Swapping side chains in a minibinder for a DUF2058 domain-containing protein

The target was a DUF2058 domain-containing protein, with this sequence: MAKSLQDQLLQAGLADDKKVRQVRQEKRKARKQNKPVDADAEARRKQAEQAKAEKVARDREINRQRQEQQARQAKQAQVRQLVEHHAVSRSKGETAYQFVVGKKVHKIYVGAEQADQLARGRLAIVALGEDFHIIPAEAAGKIRERDSEIPIIQHDPKADQPDEDDPYKDYQIPDDLMW
The binder we started from was a 73-residue minibinder: SESAAEKARRLREMKARYRRRIERSFRMTPTLFSQIRRAGAGPEAEAIAREQGERFFELVDEYRRAVREFLAQ

Predicted starting complex, target first:
């Protein structure tokens, strides 16, 4: 059920049109009985209407910000649950695995098999704040569906191919090793 | 002394251990460079990745020396 600004306005203060109409009629009768034009009374009514409109606008903005904050917190909680449920502990190991987040290279130490799985994209790394977690590739997909802005480091064979001026295009396993 | 079959087995095992290390190192380095390019990371990141790539070539050289030394025994 979508909540529009118009629906919130109806809920917030315009639910009783009958009472509003009665107040208008009473004000019209008072004006007819008051022959002199009172410029100060009209100015006060305009200021009161403007102040009411400004208050309604402020209240709507506060409610919108609150709803946005609640949505962000719920999304963060869903991601934390996925990470907590699927995260694998780092194997005891001395294999350094280096990766990029936010234009900086980071390093974690993992077991040799985990390093291989990371390099193949079967495992991924998710960054939550200052912490890095190793997750299966399937869990990384679920997190991307919830929040596309969370940094997930995963090898992608299609995107990781060398480009035209790659200085490491000659980076190859020699075929004369005879193994 | 050691039989020819035992020596051949030890050589194959040594080669297999080096192969796993070399293939792992080979796979990790181009991935890192691709990430650096996509992120627009600067020269410090590129230097780190070059050091990782240099370790790959050093490992290949180490393998070649180990095989040569093994066969010289």
């Amino acid at each position: 059920m979508a909540k529009s600004l118009q629906d919130q306005l109806l809920q917030a203060g315009l639910a009783d049109d009958k009472k509003v109409r009665q107040v208008r009629q009473e004000k019209r009768k008072a004006r007819k009985q008051n022959k002199p034009v009172d410029a100060d009374a009209e100015a006060r009514r305009k200021q009161a209407e403007q102040a009411k409109a400004e208050k309604v606008a402020r209240d709507r903005e506060i409610n919108r910000q609150r709803q946005e904050q609640q949505a962000r917190q719920a999304k963060q909680a869903q991601v934390r649950q996925l990470v907590e449920h699927h995260a694998v502990s780092r194997s005891k190991g001395e294999t350094a695995y280096q990766f990029v987040v936010g234009k900086k290279v980071h390093k974690i130490y993992v077991g040799a098999e985990q390093a291989d799985q990371l390099a193949r994209g079967r495992l991924a790394i998710v960054a939550l704040g200052e912490d890095f977690h190793i997750i299966p590739a399937e869990a990384a997909g679920k997190i991307r569906e919830r929040d596309s802005e969370i940094p997930i480091i995963q090898h992608d064979p299609k995107a990781d191919q060398p480009d035209e001026d790659d200085p490491y295009k000659d980076y190859q396993i020699p075929d004369d090793l005879m193994w | 002394s050691e039989s020819a079959a035992e020596k051949a087995r030890r050589l194959r095992e040594m080669k297999a251990r080096y192969r796993r290390r070399i293939e792992r190192s080979f796979r990790m380095t181009p991935t890192l460079f691709s990430q650096i390019r996509r992120a627009g990371a600067g020269p410090e990141a590129e230097a780190i990745a070059r050091e990782q790539g240099e370790r790959f070539f050093e490992l290949v050289d180490e393998y070649r020396r180990a095989v040569r030394e093994f066969l010289a025994q």
Everything I'll describe, structures and outcomes alike, came out of computation; nobody has measured binding in an assay.

The first variant was R19→Q/L32→Y, made on the starting design, which was the incumbent. Both residues sat in the binder's first helix. R19 lay against the target's W179, and L32 nestled against Q98 and F99. If I had to sum up R19→Q/L32→Y in a word, it'd be worse, and by a large predicted margin. The incumbent stayed. The model couldn't settle on an arrangement for either new side chain, so there were no new contacts to read. Perhaps the bulkier, more polar tyrosine didn't suit the space leucine had filled, but with two swaps made together, neither could be blamed alone.

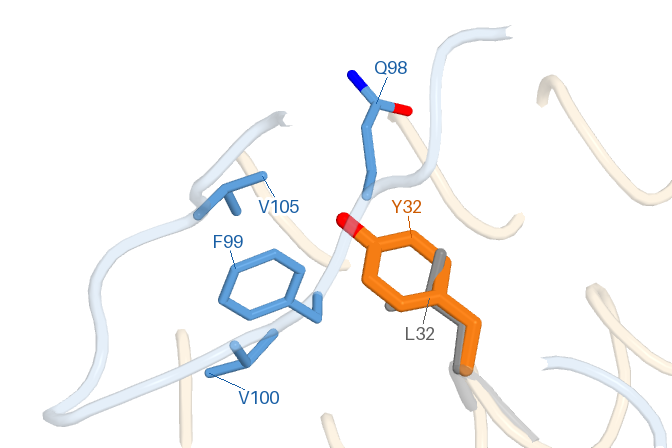
L32→Y in the binder, old side chain gray and new one orange, with target residues Q98, F99, V100 and V105 in blue. Throughout, dashed lines are the polar contacts of just the one model drawn; the discussion ignores those that don't recur across predictions.

Next came K15→R/R50→I. K15, in the first helix, used its side chain to hydrogen-bond the backbone of the target's M178. R50, in the second helix, had no steady contact with the target. Binding verdict, K15→R/R50→I in the binder: predicted steady, so the incumbent was kept. R15 hydrogen-bonded the backbones of L177 and M178 and also rested against M178 and W179. I50 still had no steady partner. Arginine kept lysine's positive charge and long reach, which probably explains why so little changed at 15.

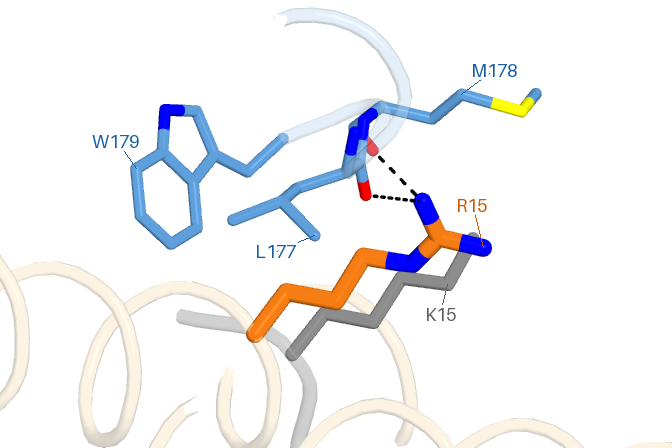
K15→R in the binder, with target residues L177, M178 and W179.

The third variant, R50→N/Y63→D, returned to position 50 and added one further along the second helix. Y63's side chain hydrogen-bonded the backbone of the target's L177, and its ring lay against L177 and W179. My annotation on R50→N/Y63→D in the binder: predicted to weaken binding to the target, badly. We held on to the incumbent. Neither new residue could be placed with confidence. The likelier culprit was aspartate, which is small and charged and can't replace a ring beside leucine and tryptophan. That's an inference, since Y63→D wasn't tried alone.

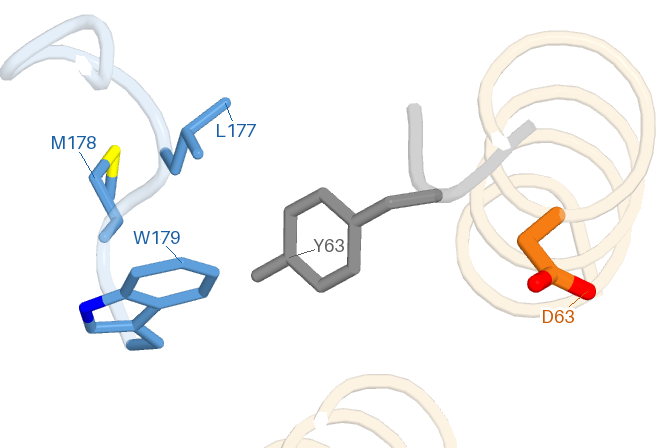
Y63→D in the binder, laid onto the earlier design's pose, with target residues L177, M178 and W179.

Then a single swap, S25→I, in the first helix. S25 met the target through its own backbone, which hydrogen-bonded Y171. Flagging S25→I: probably indistinguishable from the incumbent, according to the predictions, so it wasn't carried forward. I25 had no steady contact. Nearby, I22 let go of I173 and W179 and K15 lost its hydrogen bond, while R19 picked up L177, E23 reached I173 and M28 reached A119. Those gains and losses may have roughly cancelled, though the contacts can't prove it.

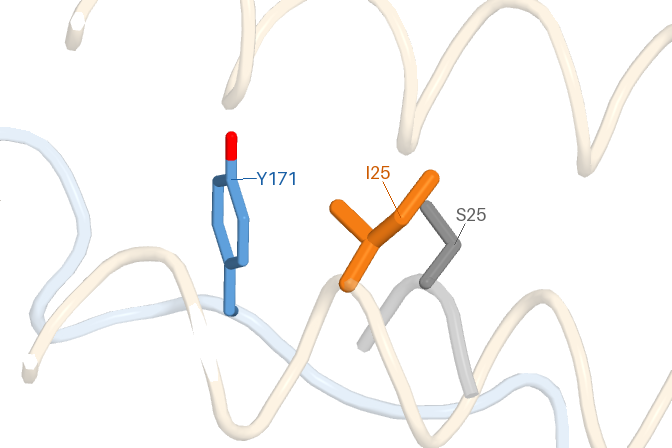
S25→I in the binder, with the target's Y171.

I22→N/F57→L touched both helices. I22, on the first, sat against the target's I173 and W179; F57, on the second, sat against Y171. If I had to sum up I22→N/F57→L in a word, it'd be worse, again by a large predicted margin, and the incumbent stood. L57 still lay against Y171, but N22 had no steady contact. F26 also lost its hold on Y171 and Q172, despite new salt bridges from K15 to D176 and from E23 to R120. My reading is that polar asparagine was a poor stand-in for isoleucine beside I173 and W179. The pairing leaves that unproven.

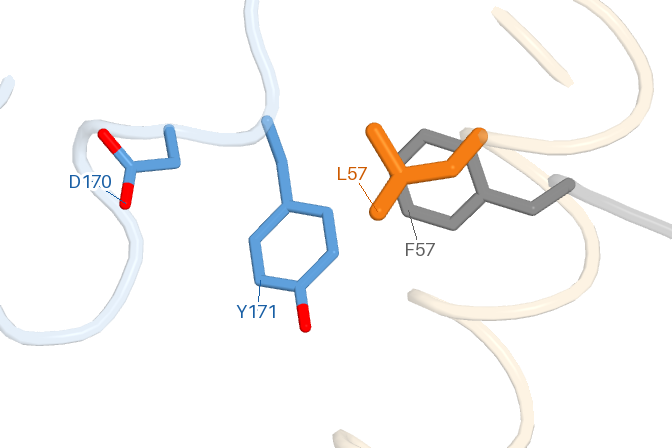
F57→L in the binder, with target residues D170 and Y171.

F26→N/I36→W stayed within the first helix. F26 spread over the target's Y171, Q172 and I173, while I36 only grazed V100. Binding verdict, F26→N/I36→W in the binder: worsened, and heavily, in the predictions. Back we went to the incumbent. N26's side chain hydrogen-bonded the backbone of Y171 and kept touch with I173, but lost the broader contact. W36 still only grazed V100, and Q52, over on the second helix, lost its hydrogen bond to Q98. The contacts don't tell us which swap did the damage.

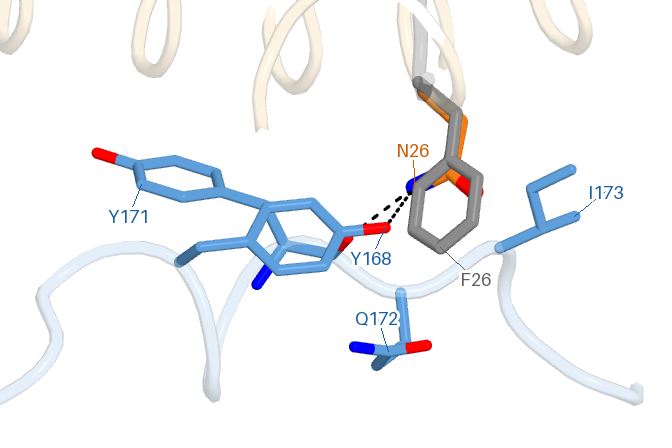
F26→N in the binder, with target residues Y168, Y171, Q172 and I173.

R37→H was another single swap in the first helix. R37 formed a salt bridge with the target's D166. The annotation for R37→H in the binder: predicted to leave binding to the target as is. The incumbent was retained. H37 merely brushed D163, so the salt bridge was gone without a visible penalty. That suggests this one charge pair contributed little by itself.

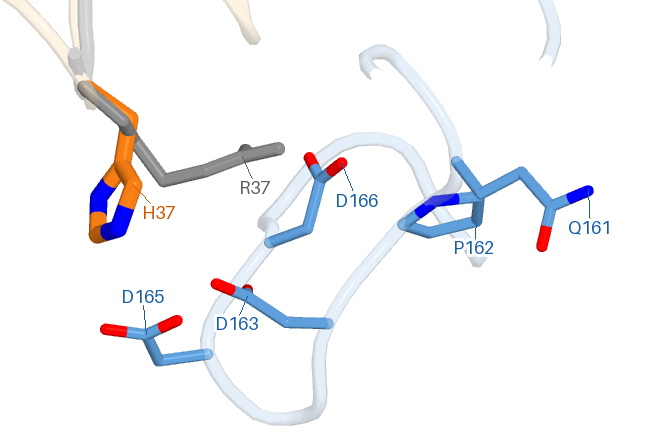
R37→H in the binder, with target residues Q161, P162, D163, D165 and D166.

R19→E/M28→Y brought us back to R19, still lying against W179, along with M28, which touched the target's Y97. Both belong to the first helix. Flagging R19→E/M28→Y: probably much looser than the incumbent, on the computed ranking, so the incumbent remained. Neither replacement had a trustworthy position in the model. Glutamate reversed the charge at 19 and tyrosine put a bulky ring at 28. Either could have hurt, and nothing here separates them.

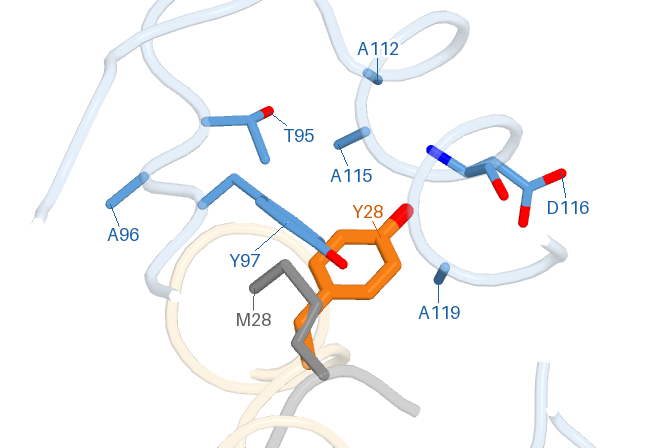
M28→Y in the binder, with target residues T95, A96, Y97, A112, A115, D116 and A119.

With R50→M we had position 50 by itself. In the incumbent, R50 still had no steady contact. If I had to sum up R50→M in a word, it'd be neutral, as far as the predictions go, and the incumbent held. M50 gained a hydrogen bond to the target's Y168, but through its backbone rather than its side chain. With no steady contact from arginine to lose, a neutral result is easy to accept.

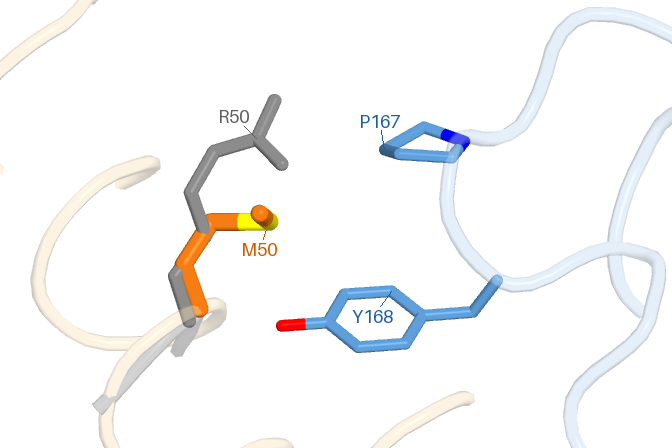
R50→M in the binder, with target residues P167 and Y168.

L32→V isolated the leucine that had rested on Q98 and F99. Binding verdict, L32→V in the binder: worsened, by a large predicted margin, with the incumbent unchanged. The model gave no reliable placement for V32. This time there was no companion swap to share the blame. Valine is greasy too, but smaller, so it probably left space that leucine had filled. Even a modest change of shape seemed costly here.

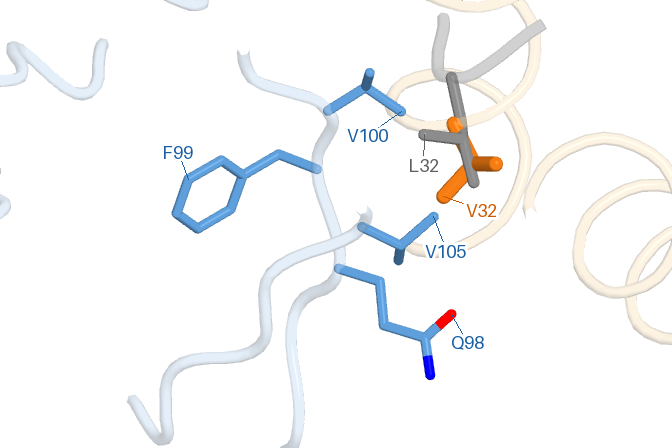
L32→V in the binder, with target residues Q98, F99, V100 and V105.

F26→S/F57→M changed two phenylalanines, one on each helix. F26 covered Y171, Q172 and I173; F57 lay against Y171. The annotation for F26→S/F57→M in the binder: predicted to strengthen binding to the target. This became the incumbent. S26 kept only I173, and M57 stayed on Y171. F33 gained contact with Y171, and Y63's side chain hydrogen-bonded the backbone of M178. There were losses too, including R27's salt bridge with D116. Flexible, greasy methionine plausibly suited the tyrosine, but the pair has to share the credit.

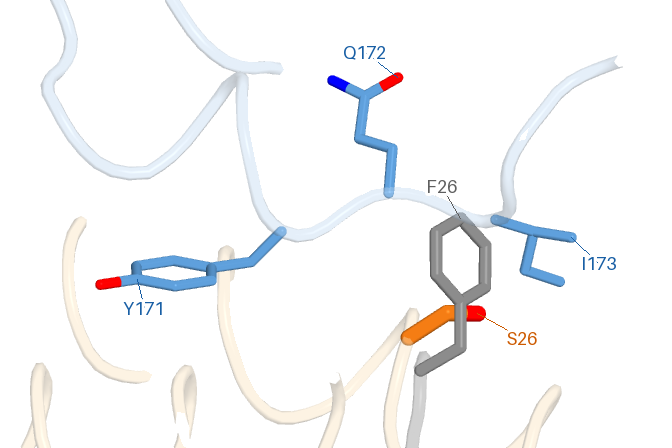
F26→S in the binder, with target residues Y171, Q172 and I173.

On that new background came T31→V, in the first helix. T31 hydrogen-bonded the target's H155 and D160 and lay against D160. Flagging T31→V: probably tighter than the incumbent, by prediction, and so it was carried forward. V31 gave up both hydrogen bonds and settled against A119 and H155. Next door, R27 regained its salt bridge with D116 as R24 lost one to the same residue. Valine's greasy side chain probably suited A119 better than a polar threonine did.

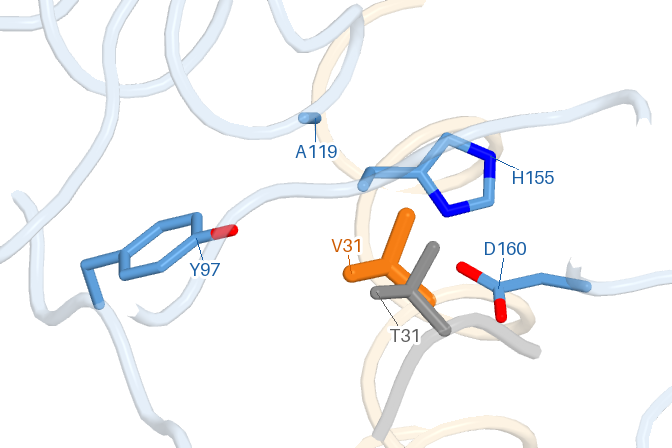
T31→V in the binder, with target residues Y97, A119, H155 and D160.

P30→M/F56→A again involved both helices. P30 touched the target's Y168, while F56 lay across Y171, Q172 and I173. If I had to sum up P30→M/F56→A in a word, it'd be better, at least as predicted, and this pair became the incumbent. M30 kept Y168 and added D160. A56 had no steady contact, yet S26 now hydrogen-bonded Y168 and T29 moved from Y171 to Y168. Methionine's longer, flexible side chain may have helped at 30. Whether losing the ring at 56 helped or was merely tolerated, we can't say.

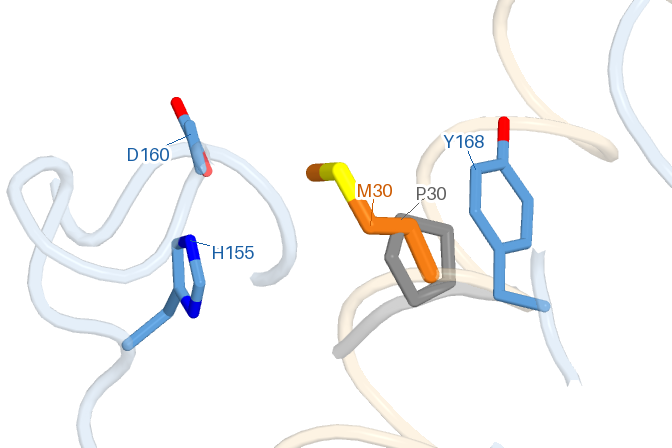
P30→M in the binder, with target residues H155, D160 and Y168.

R24→Y/A41→Y paired a first-helix position with one in the loop. R24 sat against the target's A112 and D116, and A41 against K103. Binding verdict, R24→Y/A41→Y in the binder: worsened, and by a lot, in the model's estimate. The incumbent stayed put. Y24 moved onto T95 and A115, and its side chain hydrogen-bonded the backbone of A96. Y41 left K103 and just skimmed D166 and P167. Elsewhere, L32 lost F99 and R50 lost a salt bridge with D170. Removing a positive charge beside D116 may have hurt, but the two swaps can't be separated.

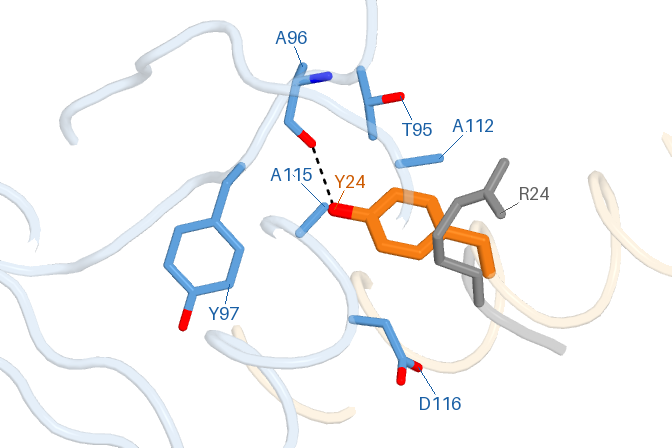
R24→Y in the binder, with target residues T95, A96, Y97, A112, A115 and D116.

R19→K/E46→I revisited R19, against W179 as before, and added E46 on the second helix, which had only grazed P167. The annotation for R19→K/E46→I in the binder: predicted to leave binding to the target as is, with no change of incumbent. K19 stayed against W179, while I46 had no steady contact. Lysine, like arginine, is long and positively charged, which probably made it an easy substitute.

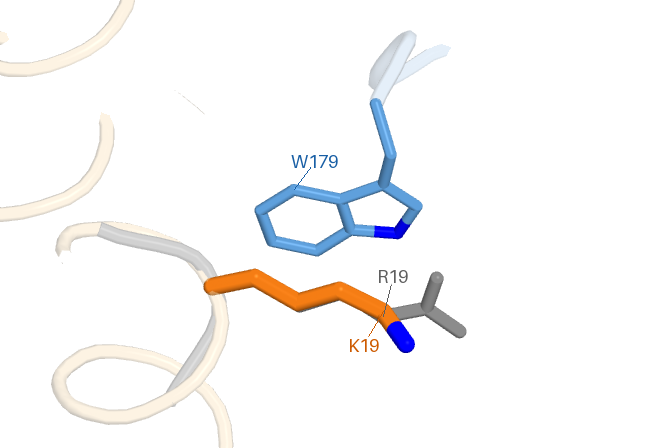
R19→K in the binder, with the target's W179.

T29→V was a lone swap in the first helix, where T29 rested on the target's Y168. Flagging T29→V: probably indistinguishable from the incumbent, going by the predictions, and so not adopted. V29 touched both Y168 and Y171, but M57 lost its contact with P174. The extra contact may have been offset by that loss.

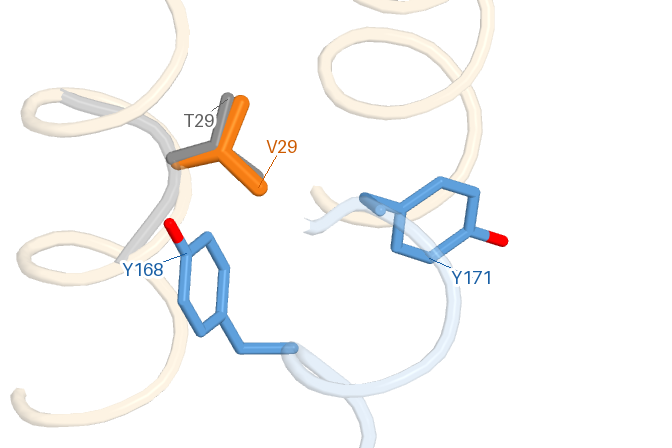
T29→V in the binder, with target residues Y168 and Y171.

That left the P30→M/F56→A variant as the overall best, also carrying F26→S, F57→M and T31→V, and predicted to bind far better than the starting design: SESAAEKARRLREMKARYRRRIERSSRMTMVLFSQIRRAGAGPEAEAIAREQGERAMELVDEYRRAVREFLAQ

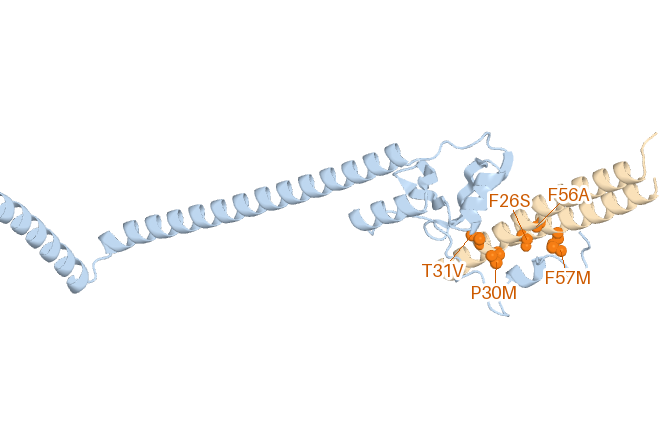
The whole final complex, target in pale blue and binder in pale orange, with the side chains that differ from the start as orange spheres.

So what does this target seem to want? The predictions favor leucine at 32, against Q98 and F99. Valine alone was costly there, and tyrosine fared badly in a pair. Around it, the final model has M28 on Y97 and Q35's side chain hydrogen-bonding the backbone of V100. Nearby, valine at 31 was favored by itself against A119 and H155.

Toward the end of the target chain, the model places I22 against I173 and W179, and Y63 against L177, M178 and W179. The predictions favor keeping a greasy residue at 22 and the tyrosine at 63, though asparagine and aspartate were tested there only in pairs. At 15 and 19, a long, positive side chain looks sensible: either lysine or arginine was accepted, while glutamine and glutamate at 19 appeared only in losing pairs.

Around Y168 and Y171, more aromatic rings weren't automatically better. Methionine at 30 and 57, serine at 26 and alanine at 56 all belonged to favored pairs, so their separate worth is unknown. Asparagine at 26 came with a large predicted loss, but alongside tryptophan at 36.

As for charge, the final model pairs R27 with D160, R37 with D166, R50 with D170 and R64 with D176. Positive side chains suit those acids, but not every pair looked essential: histidine at 37 was neutral, as was methionine at 50 before R50 had gained its partner. I'd be wary of tyrosine at 24, with the caveat that it was tried only together with A41→Y. In short, the predictions favor a well-fitted greasy core, positive charge near the acids, and caution about swapping the residues that touch W179.